This site asks a binder to cover exposed leucines and phenylalanines on the target's helices while accommodating the charged side chains and polar loops around them. The target is an HTH cro/C1-type domain-containing protein from Bacteroidales, possibly a single domain of it, and the binder is a 94-residue minibinder. All structures and binding outcomes here are computed predictions, not measurements.

Target sequence: MKPLGQLIKEELAAQERSVSWFARKLNIDRSNVYRLFQKNSIDTLLLARICRVLGKNFFEILSGEFDRVHNSRQ

Starting binder: SPSSYFNVLGGKLTAKTLARVLRIFAEVLPPEKRPSPDYAERIAEAILEAAKKRKSPRARKRFALYVAGRVMRLFQRGASDEEIDAELRAARGQ

This is the structural model for those sequences.
């Protein structure tokens, strides 16, 4: 399973958007976007903003992972 | 067990913060499908109420964000208020 930051990086690439564009849309430095791509966990408000910018529900992806790890279906 | 993706959260998860998360996400929707501020807060309160069955603050936060993700999916699918209410009832009935 891929880290959350990697999933975001792949979606950005699939949309053919640059890191610079993404940084501008999130109002954060380009270096912080690169750090974001390395993370397994991300601040929830930031994740909501990322979902808004990319038009993709990363919370749904995380809900599936939560289900597998934390529910009785072990 | 691996850690949840939601382990790193800025500040305390309150109804206001969770409602803001839901409303920020809902901006992916056409304006007419977006929840009102009052409705988003009511959803957030219901989620946090359902999460009270978990034994620790960390477990409550994880469960709340799990339910929030499911509600966000319902928003994207254009689910009715009744469908969203059913999801919230299911979360409380755990």
């Amino acid at each position: 399973m891929k880290p959350l930051g990697q999933l975001i990086k792949e979606e950005l690439a699939a949309q053919e958007r640059s890191v610079s564009w993404f940084a501008r849309k999130l109002n954060i430095d380009r270096s912080n976007v690169y750090r974001l791509f390395q993370k397994n966990s991300i601040d929830t408000l930031l994740l909501a903003r990322i979902c808004r910018v990319l038009g993709k529900n990363f919370f749904e992806i995380l809900s599936g992972e939560f289900d597998r790890v934390h529910n009785s279906r072990q | 067990s691996p850690s949840s993706y939601f382990n790193v959260l800025g500040g305390k998860l309150t109804a206001k913060t969770l409602a803001r998360v839901l409303r920020i996400f809902a901006e992916v929707l056409p304006p007419e499908k977006r929840p009102s501020p009052d409705y988003a807060e009511r959803i957030a309160e219901a989620i946090l109420e359902a999460a009270k069955k978990r034994k620790s603050p960390r477990a409550r936060k994880r469960f709340a964000l799990y339910v929030a993700g499911r509600v966000m999916r319902l928003f994207q699918r254009g689910a009715s208020d009744e469908e969203i209410d059913a999801e919230l009832r299911a979360a409380r009935g755990q």

At the start, the binder's N-terminal loop lies against target Met1, Thr44 and Leu62. Its first helix covers the target from Thr44 to Arg52, and its third runs from target Asn57 to Asp67. Substitutions always refer to the binder.

## L9P

L9P outperforms the starting design in silico. Binder Leu9, in the N-terminal loop, packs against target Thr44, whereas proline only grazes target Asp43. Binder Gly69 gains a backbone hydrogen bond to target Asn57, while the loop loses contact with target Glu65 and Val69. Proline restricts backbone rotation, so the benefit may come from shaping the loop. Pro9 is carried forward.

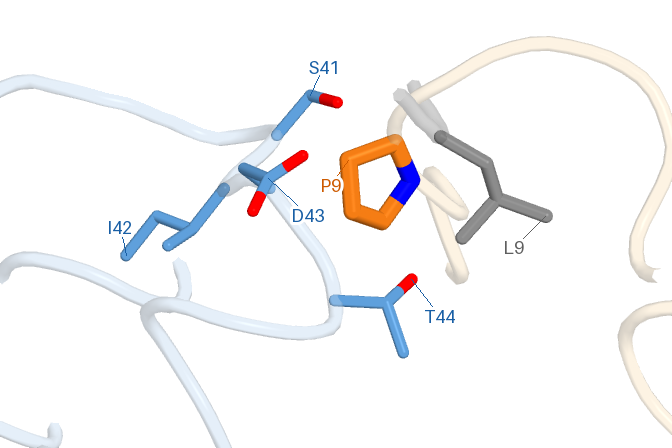
L9P beside target Ser41 to Thr44, with the old side chain gray, the new one orange and target residues blue. Here and below, any dashes link polar atoms that lie close in one sampled model; the text counts only contacts that most of the models share.

## A50L/G69A

The next mutant, A50L/G69A, brings a predicted gain over the best design so far. Binder position 50, in the second helix, makes no steady target contact with either residue. In the third helix, Ala69 keeps the bond to target Asn57 and adds packing on target Phe59. Binder Pro2 also picks up target Met1 and Ile61, and binder Tyr5 hydrogen bonds to the target's Lys2 backbone. Alanine plausibly fills a small gap and steadies the helix, but its share is not isolated. Both substitutions are kept.

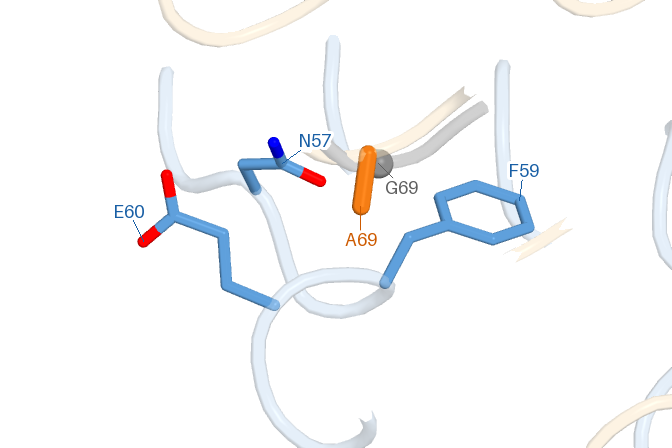
G69A with target Asn57, Phe59 and Glu60.

## Y5W/Y66K

Y5W/Y66K underperforms in silico. Binder Tyr5 nestles among target Met1, Pro3, Leu4, Leu7, Asn40 and Ile61. Tryptophan keeps Met1 and a backbone pairing with target Ile42, but turns toward target Leu62, Glu65 and Phe66, losing the Lys2 bond. In the binder's third helix, Lys66 trades tyrosine's packing on target Leu62, Ser63 and Phe66 for a salt bridge to target Asp67. Either change could be responsible, and neither is kept.

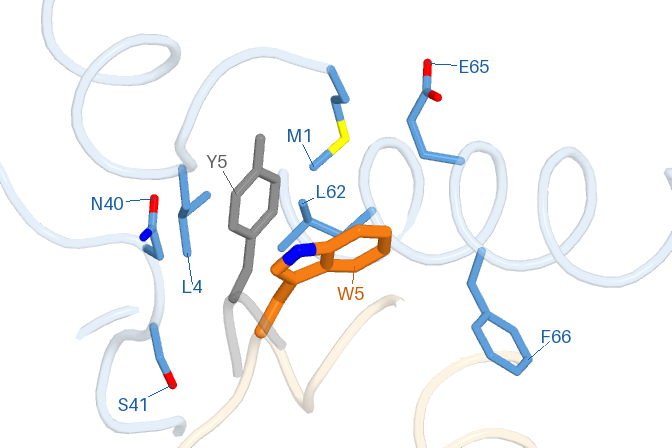
Y5W with target Met1, Leu4, Asn40, Leu62, Glu65 and Phe66.

## F25L/A69G

With F25L/A69G, the predicted loss is large. Binder Phe25, in the first helix, rests on target Cys51 and Asn57; leucine keeps Cys51 but exchanges Asn57 for target Ala48 and Phe59. Returning binder position 69 to glycine removes its Phe59 packing and its Asn57 hydrogen bond. Both substitutions loosen the hold on Asn57, which may explain why the pair fares poorly.

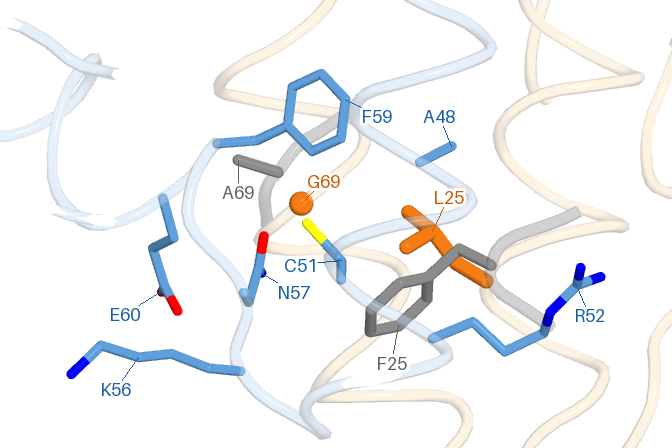
F25L/A69G with target Ala48, Cys51, Asn57 and Phe59.

## E27W

E27W underperforms by a wide margin in silico. Binder Glu27, in the first helix, packs against target Arg52 and forms a salt bridge with it. Tryptophan is bulky and uncharged, so it cannot reproduce that pairing. The mutant has no reliably predicted binding arrangement, leaving its contacts unknown.

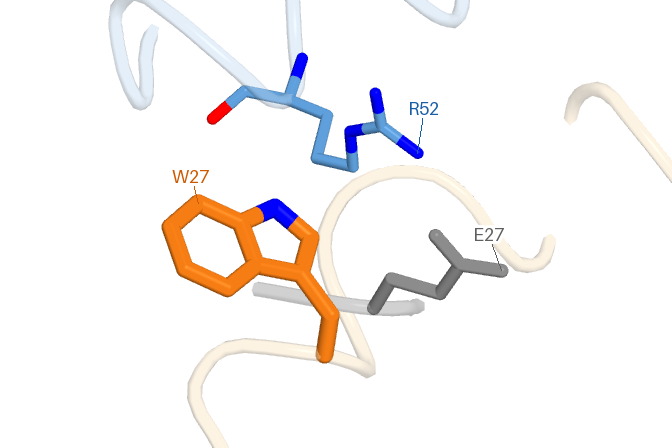
E27W laid onto the earlier design's pose, beside target Arg52.

## N7D/Q94S

A large predicted loss follows N7D/Q94S. Binder Asn7 pairs backbone to backbone with target Ile42 and Thr44, but aspartate only brushes target Asn40 and Ser41, and the binder shifts. At the binder's C-terminus, serine gives up a faint contact with target Phe66. Disrupted loop pairing seems the likelier cause, although the substitutions are not tested separately.

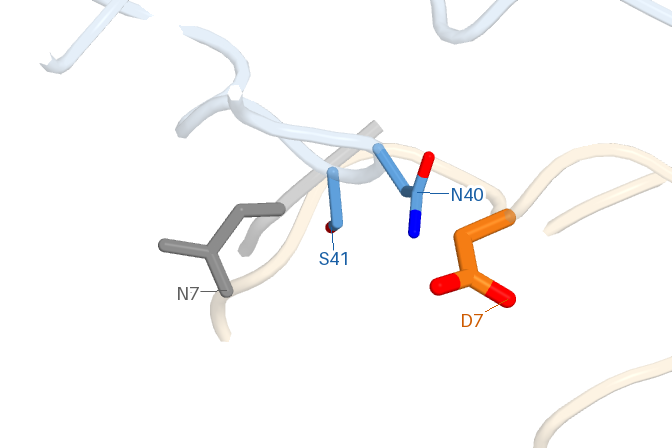
N7D near target Asn40 and Ser41, with the old binder laid onto the new pose.

## P9K/V28I

P9K/V28I falls short of the best design so far in silico. Binder Pro9 now packs on target Asp43, which lysine hardly reaches despite its complementary charge. In the first helix, Ile28 meets target Arg52 just as valine does. Binder Tyr5 loses target Pro3 and Leu7, consistent with a looser loop, though isoleucine may also contribute.

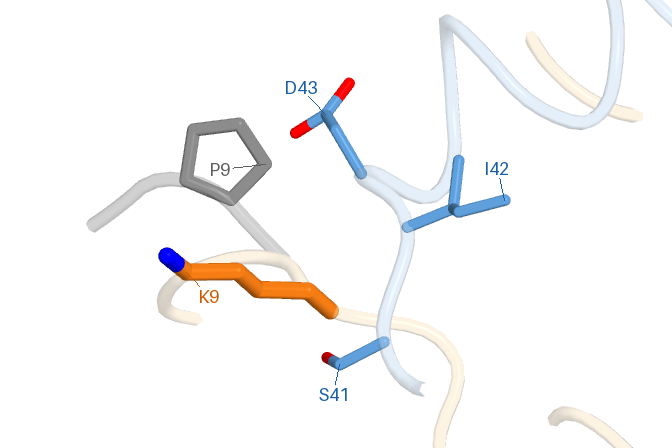
P9K near target Ser41, Ile42 and Asp43, with the old binder laid onto the new pose.

## F6Y

F6Y produces a large predicted loss. Binder Phe6 reaches from the loop into a hydrophobic patch of target Leu47, Phe59 and Leu62. Tyrosine holds no steady contact, the binder moves, and the loop's contacts through Pro2 and Tyr5 are disturbed. The patch probably offers the added hydroxyl neither room nor a hydrogen-bonding partner.

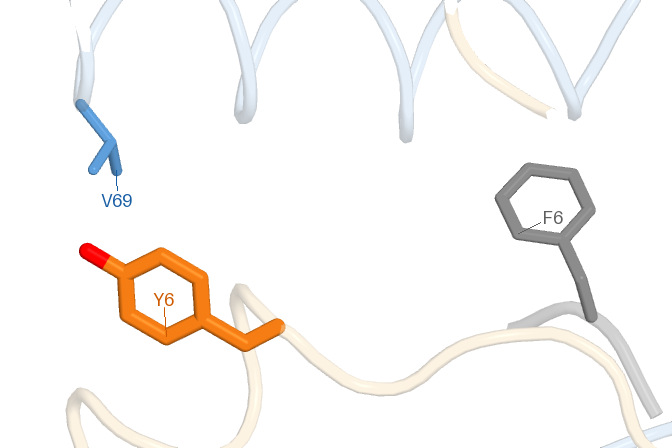
F6Y and target Val69, with the old binder laid onto the new pose.

## P2R

In silico, P2R underperforms heavily. Binder Pro2 sits against target Met1, Ile61 and Glu65. Arginine finds no lasting partner, even in that glutamate, and binder Tyr5 loses target Lys2, Pro3 and Leu7. A compact, rigid ring appears to seat the tip of the loop better than a long, charged chain.

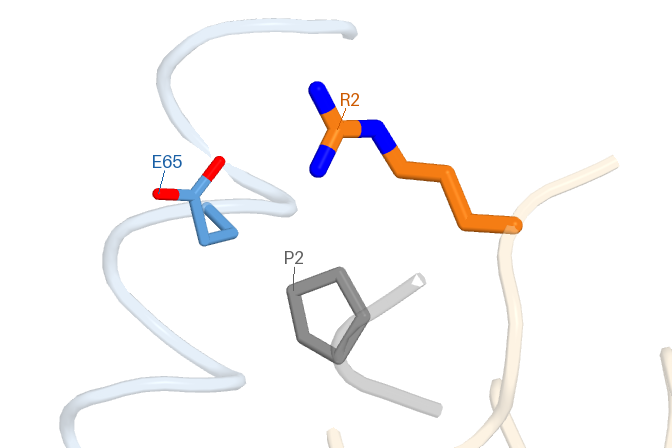
P2R and target Glu65, with the old binder laid onto the new pose.

## Q76E

For Q76E, the predicted loss is large. Binder Gln76, in the third helix, lightly touches target Gly55 and Asn57, while glutamate retains only the slight Gly55 contact. A new salt bridge from binder Arg62 to target Glu65 does not compensate. Glutamate cannot donate a side-chain hydrogen bond to nearby carbonyls, but such faint contacts do not explain the size of the loss.

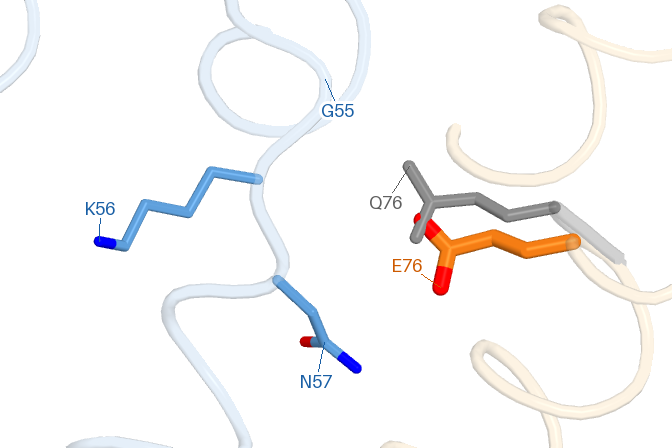
Q76E with target Gly55, Lys56 and Asn57.

## E27Y

E27Y underperforms markedly in silico. Tyrosine still packs on target Arg52, but the salt bridge is gone, and binder Pro9 loses target Asp43. Together with the tryptophan mutant, this suggests that an aromatic ring is a poor replacement for the negative charge.

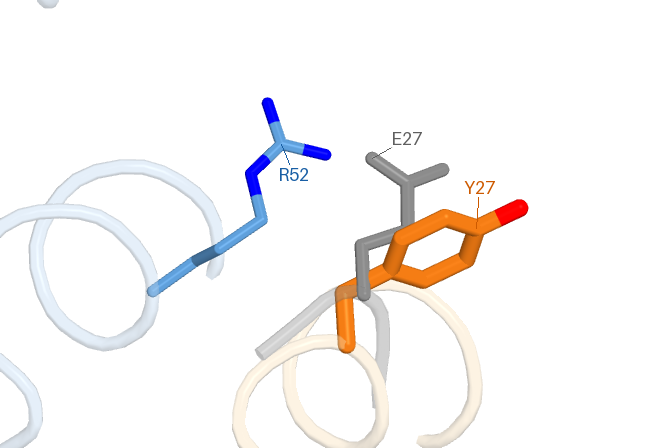
E27Y beside target Arg52.

## I24S/L65F

The pair I24S/L65F gives a large predicted loss. Binder Ile24, in the first helix, covers target Ala48 and Arg49; serine gives that up for a hydrogen bond to target Arg52. In the binder's third helix, Phe65 keeps leucine's contact with target Thr44 and adds target Phe59. Lost nonpolar cover or crowding by the new ring could each be the cause.

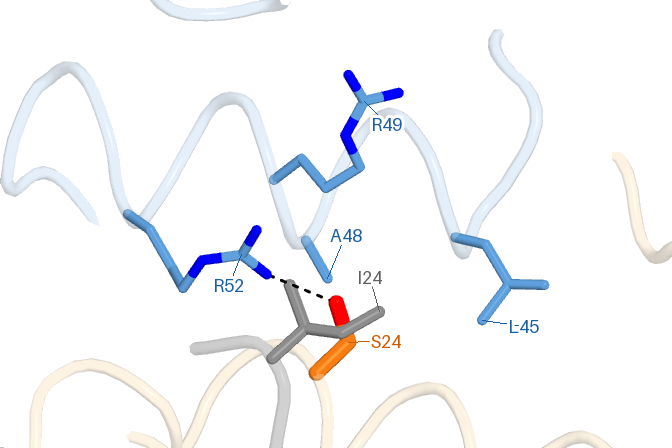
I24S with target Leu45, Ala48, Arg49 and Arg52.

## Y66F/R73H

Y66F/R73H trails the best design so far by a wide margin in silico. Without its hydroxyl, the ring at binder position 66 keeps target Ser63 and Phe66 but loses Leu62. Further along the helix, His73 replaces arginine's salt bridge to target Glu60 with a hydrogen bond. Both changes plausibly weaken this helix's hold, and their effects cannot be separated.

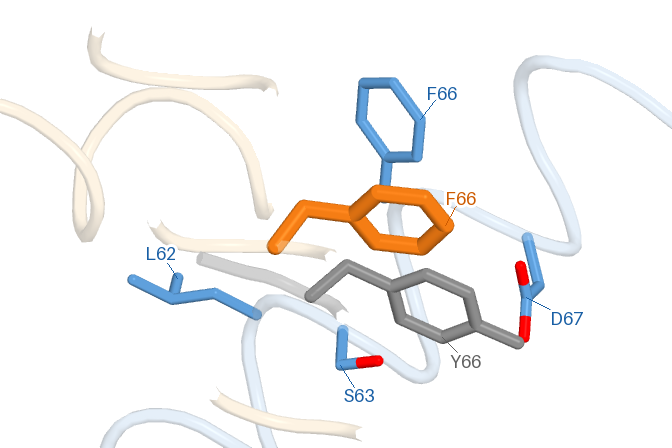
Y66F with target Leu62, Ser63, Phe66 and Asp67.

## E27Q

E27Q yields a predicted loss. Glutamine preserves glutamate's shape and its packing on target Arg52, but not the salt bridge, and binder Pro2 slips off target Met1 and Ile61. This is the cleanest evidence that the charge matters. The larger losses with aromatic residues suggest that bulk carries an additional cost.

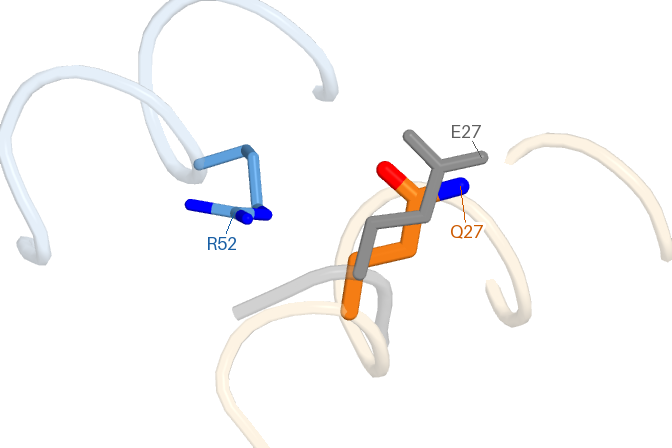
E27Q beside target Arg52.

## V21M

V21M outperforms the best design so far in silico. In the binder's first helix, methionine meets the same target residues as valine: Thr44, Leu45 and Phe59. Binder Leu65 loses its Thr44 contact. The contacts alone do not explain the gain, but methionine is longer, more flexible and more helix-friendly, and may fill the space better. Met21 is carried forward.

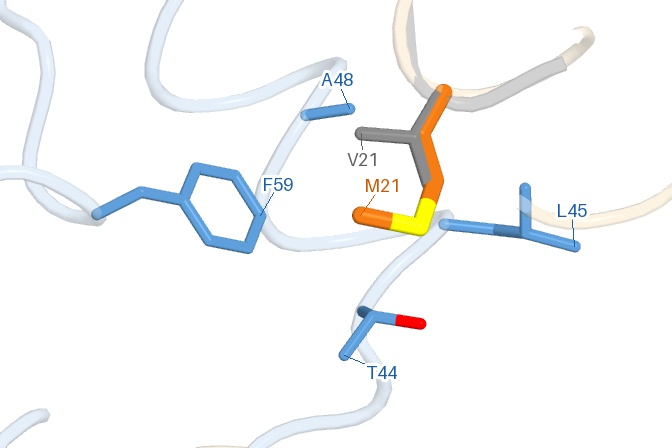
V21M with target Thr44, Leu45, Ala48 and Phe59.

## Y66H

Y66H leads to a large predicted loss. Histidine keeps target Ser63 and Phe66 and hydrogen bonds to target Asp67, but loses Leu62. Binder Pro2 and Tyr5 also lose contacts near the target's N-terminus. Lysine, phenylalanine and histidine here all give up Leu62, suggesting that tyrosine's fit matters more than a polar link to Asp67.

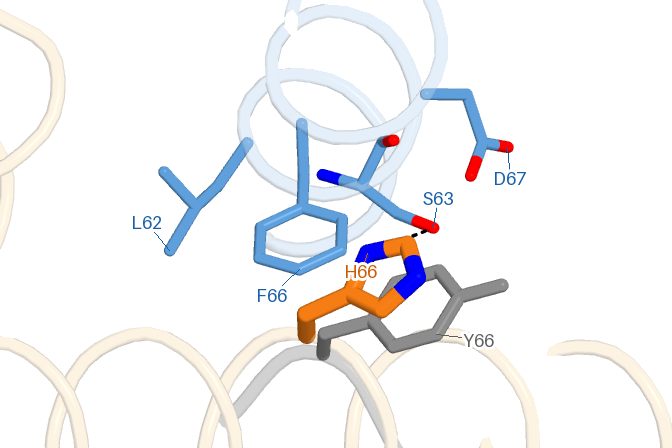
Y66H with target Leu62, Ser63, Phe66 and Asp67.

## P9G/R62Y

In silico, P9G/R62Y underperforms. Glycine reduces the loop's packing on target Asp43 to a graze, and Tyr62, in the binder's third helix, loses arginine's faint contact with target Leu62. Binder Phe63 and Met72 lose target Phe66 and Asn57, respectively. Extra loop flexibility would fit the other results at position 9, though the tyrosine may share the blame.

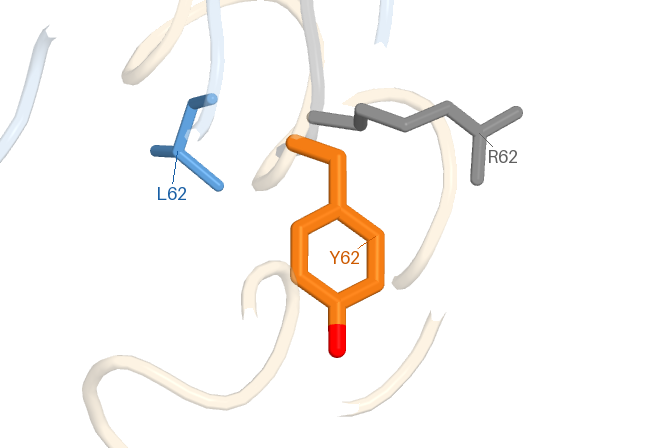
R62Y near target Leu62.

## I24Q

I24Q results in a large predicted loss. Isoleucine's packing on target Ala48 and Arg49 gives way to glancing contacts with these residues and target Leu45 and Arg52. As with serine, a polar side chain seems poorly suited to covering the alanine methyl and the arginine's hydrocarbon stem.

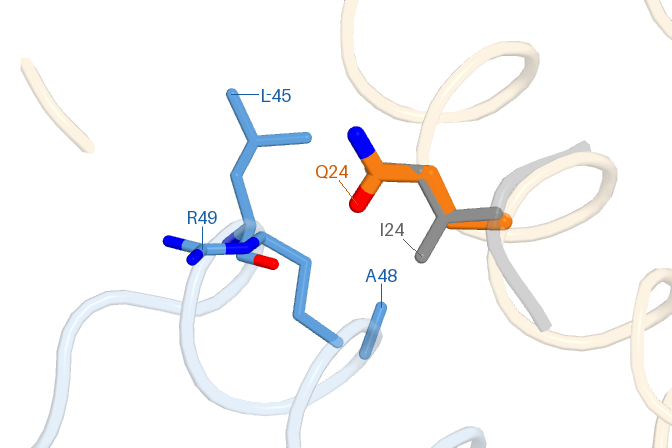
I24Q with target Leu45, Ala48 and Arg49.

## The final design

The best design overall carries L9P/V21M/A50L/G69A. It outperforms the starting design by a large margin in silico, and its interface is predicted with confidence.

Final binder: SPSSYFNVPGGKLTAKTLARMLRIFAEVLPPEKRPSPDYAERIAEAILELAKKRKSPRARKRFALYVAARVMRLFQRGASDEEIDAELRAARGQ

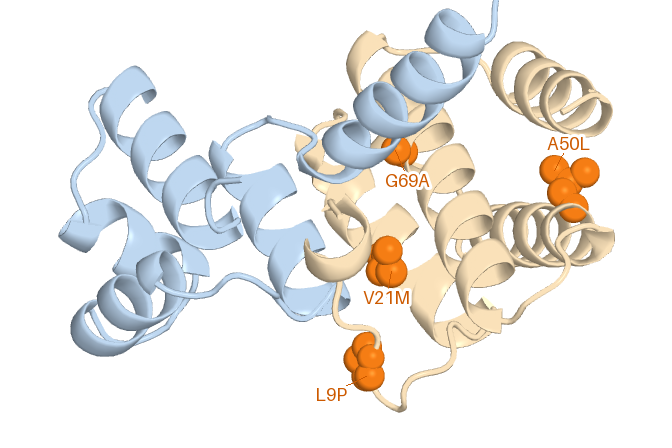
The final complex, with the target pale blue, the binder pale orange and side chains that differ from the start as orange spheres.

## What the target wants

In the binder's loop, the predictions favor proline at positions 2 and 9, and an unmodified phenylalanine at 6 for the target's Leu47, Phe59 and Leu62 patch. Binder Tyr5 and Asn7 supply backbone pairing with target Ile42 and Thr44, though they are changed only in paired substitutions.

In the binder's first helix, they favor methionine at 21 against target Thr44, Leu45 and Phe59, a nonpolar residue at 24 over target Ala48 and Arg49, and glutamate at 27 for target Arg52. In the third, they favor tyrosine at 66 against target Leu62 and Phe66, and neutral glutamine at 76 beside target Gly55. Support for binder Phe25 and Ala69 around target Asn57, and for binder Arg73 opposite target Glu60, comes from paired substitutions and is less direct.

The predictions argue against putting a hydroxyl into the hydrophobic patch, making the loop more flexible, removing the charge opposite target Arg52, or trading close packing for a new polar bond.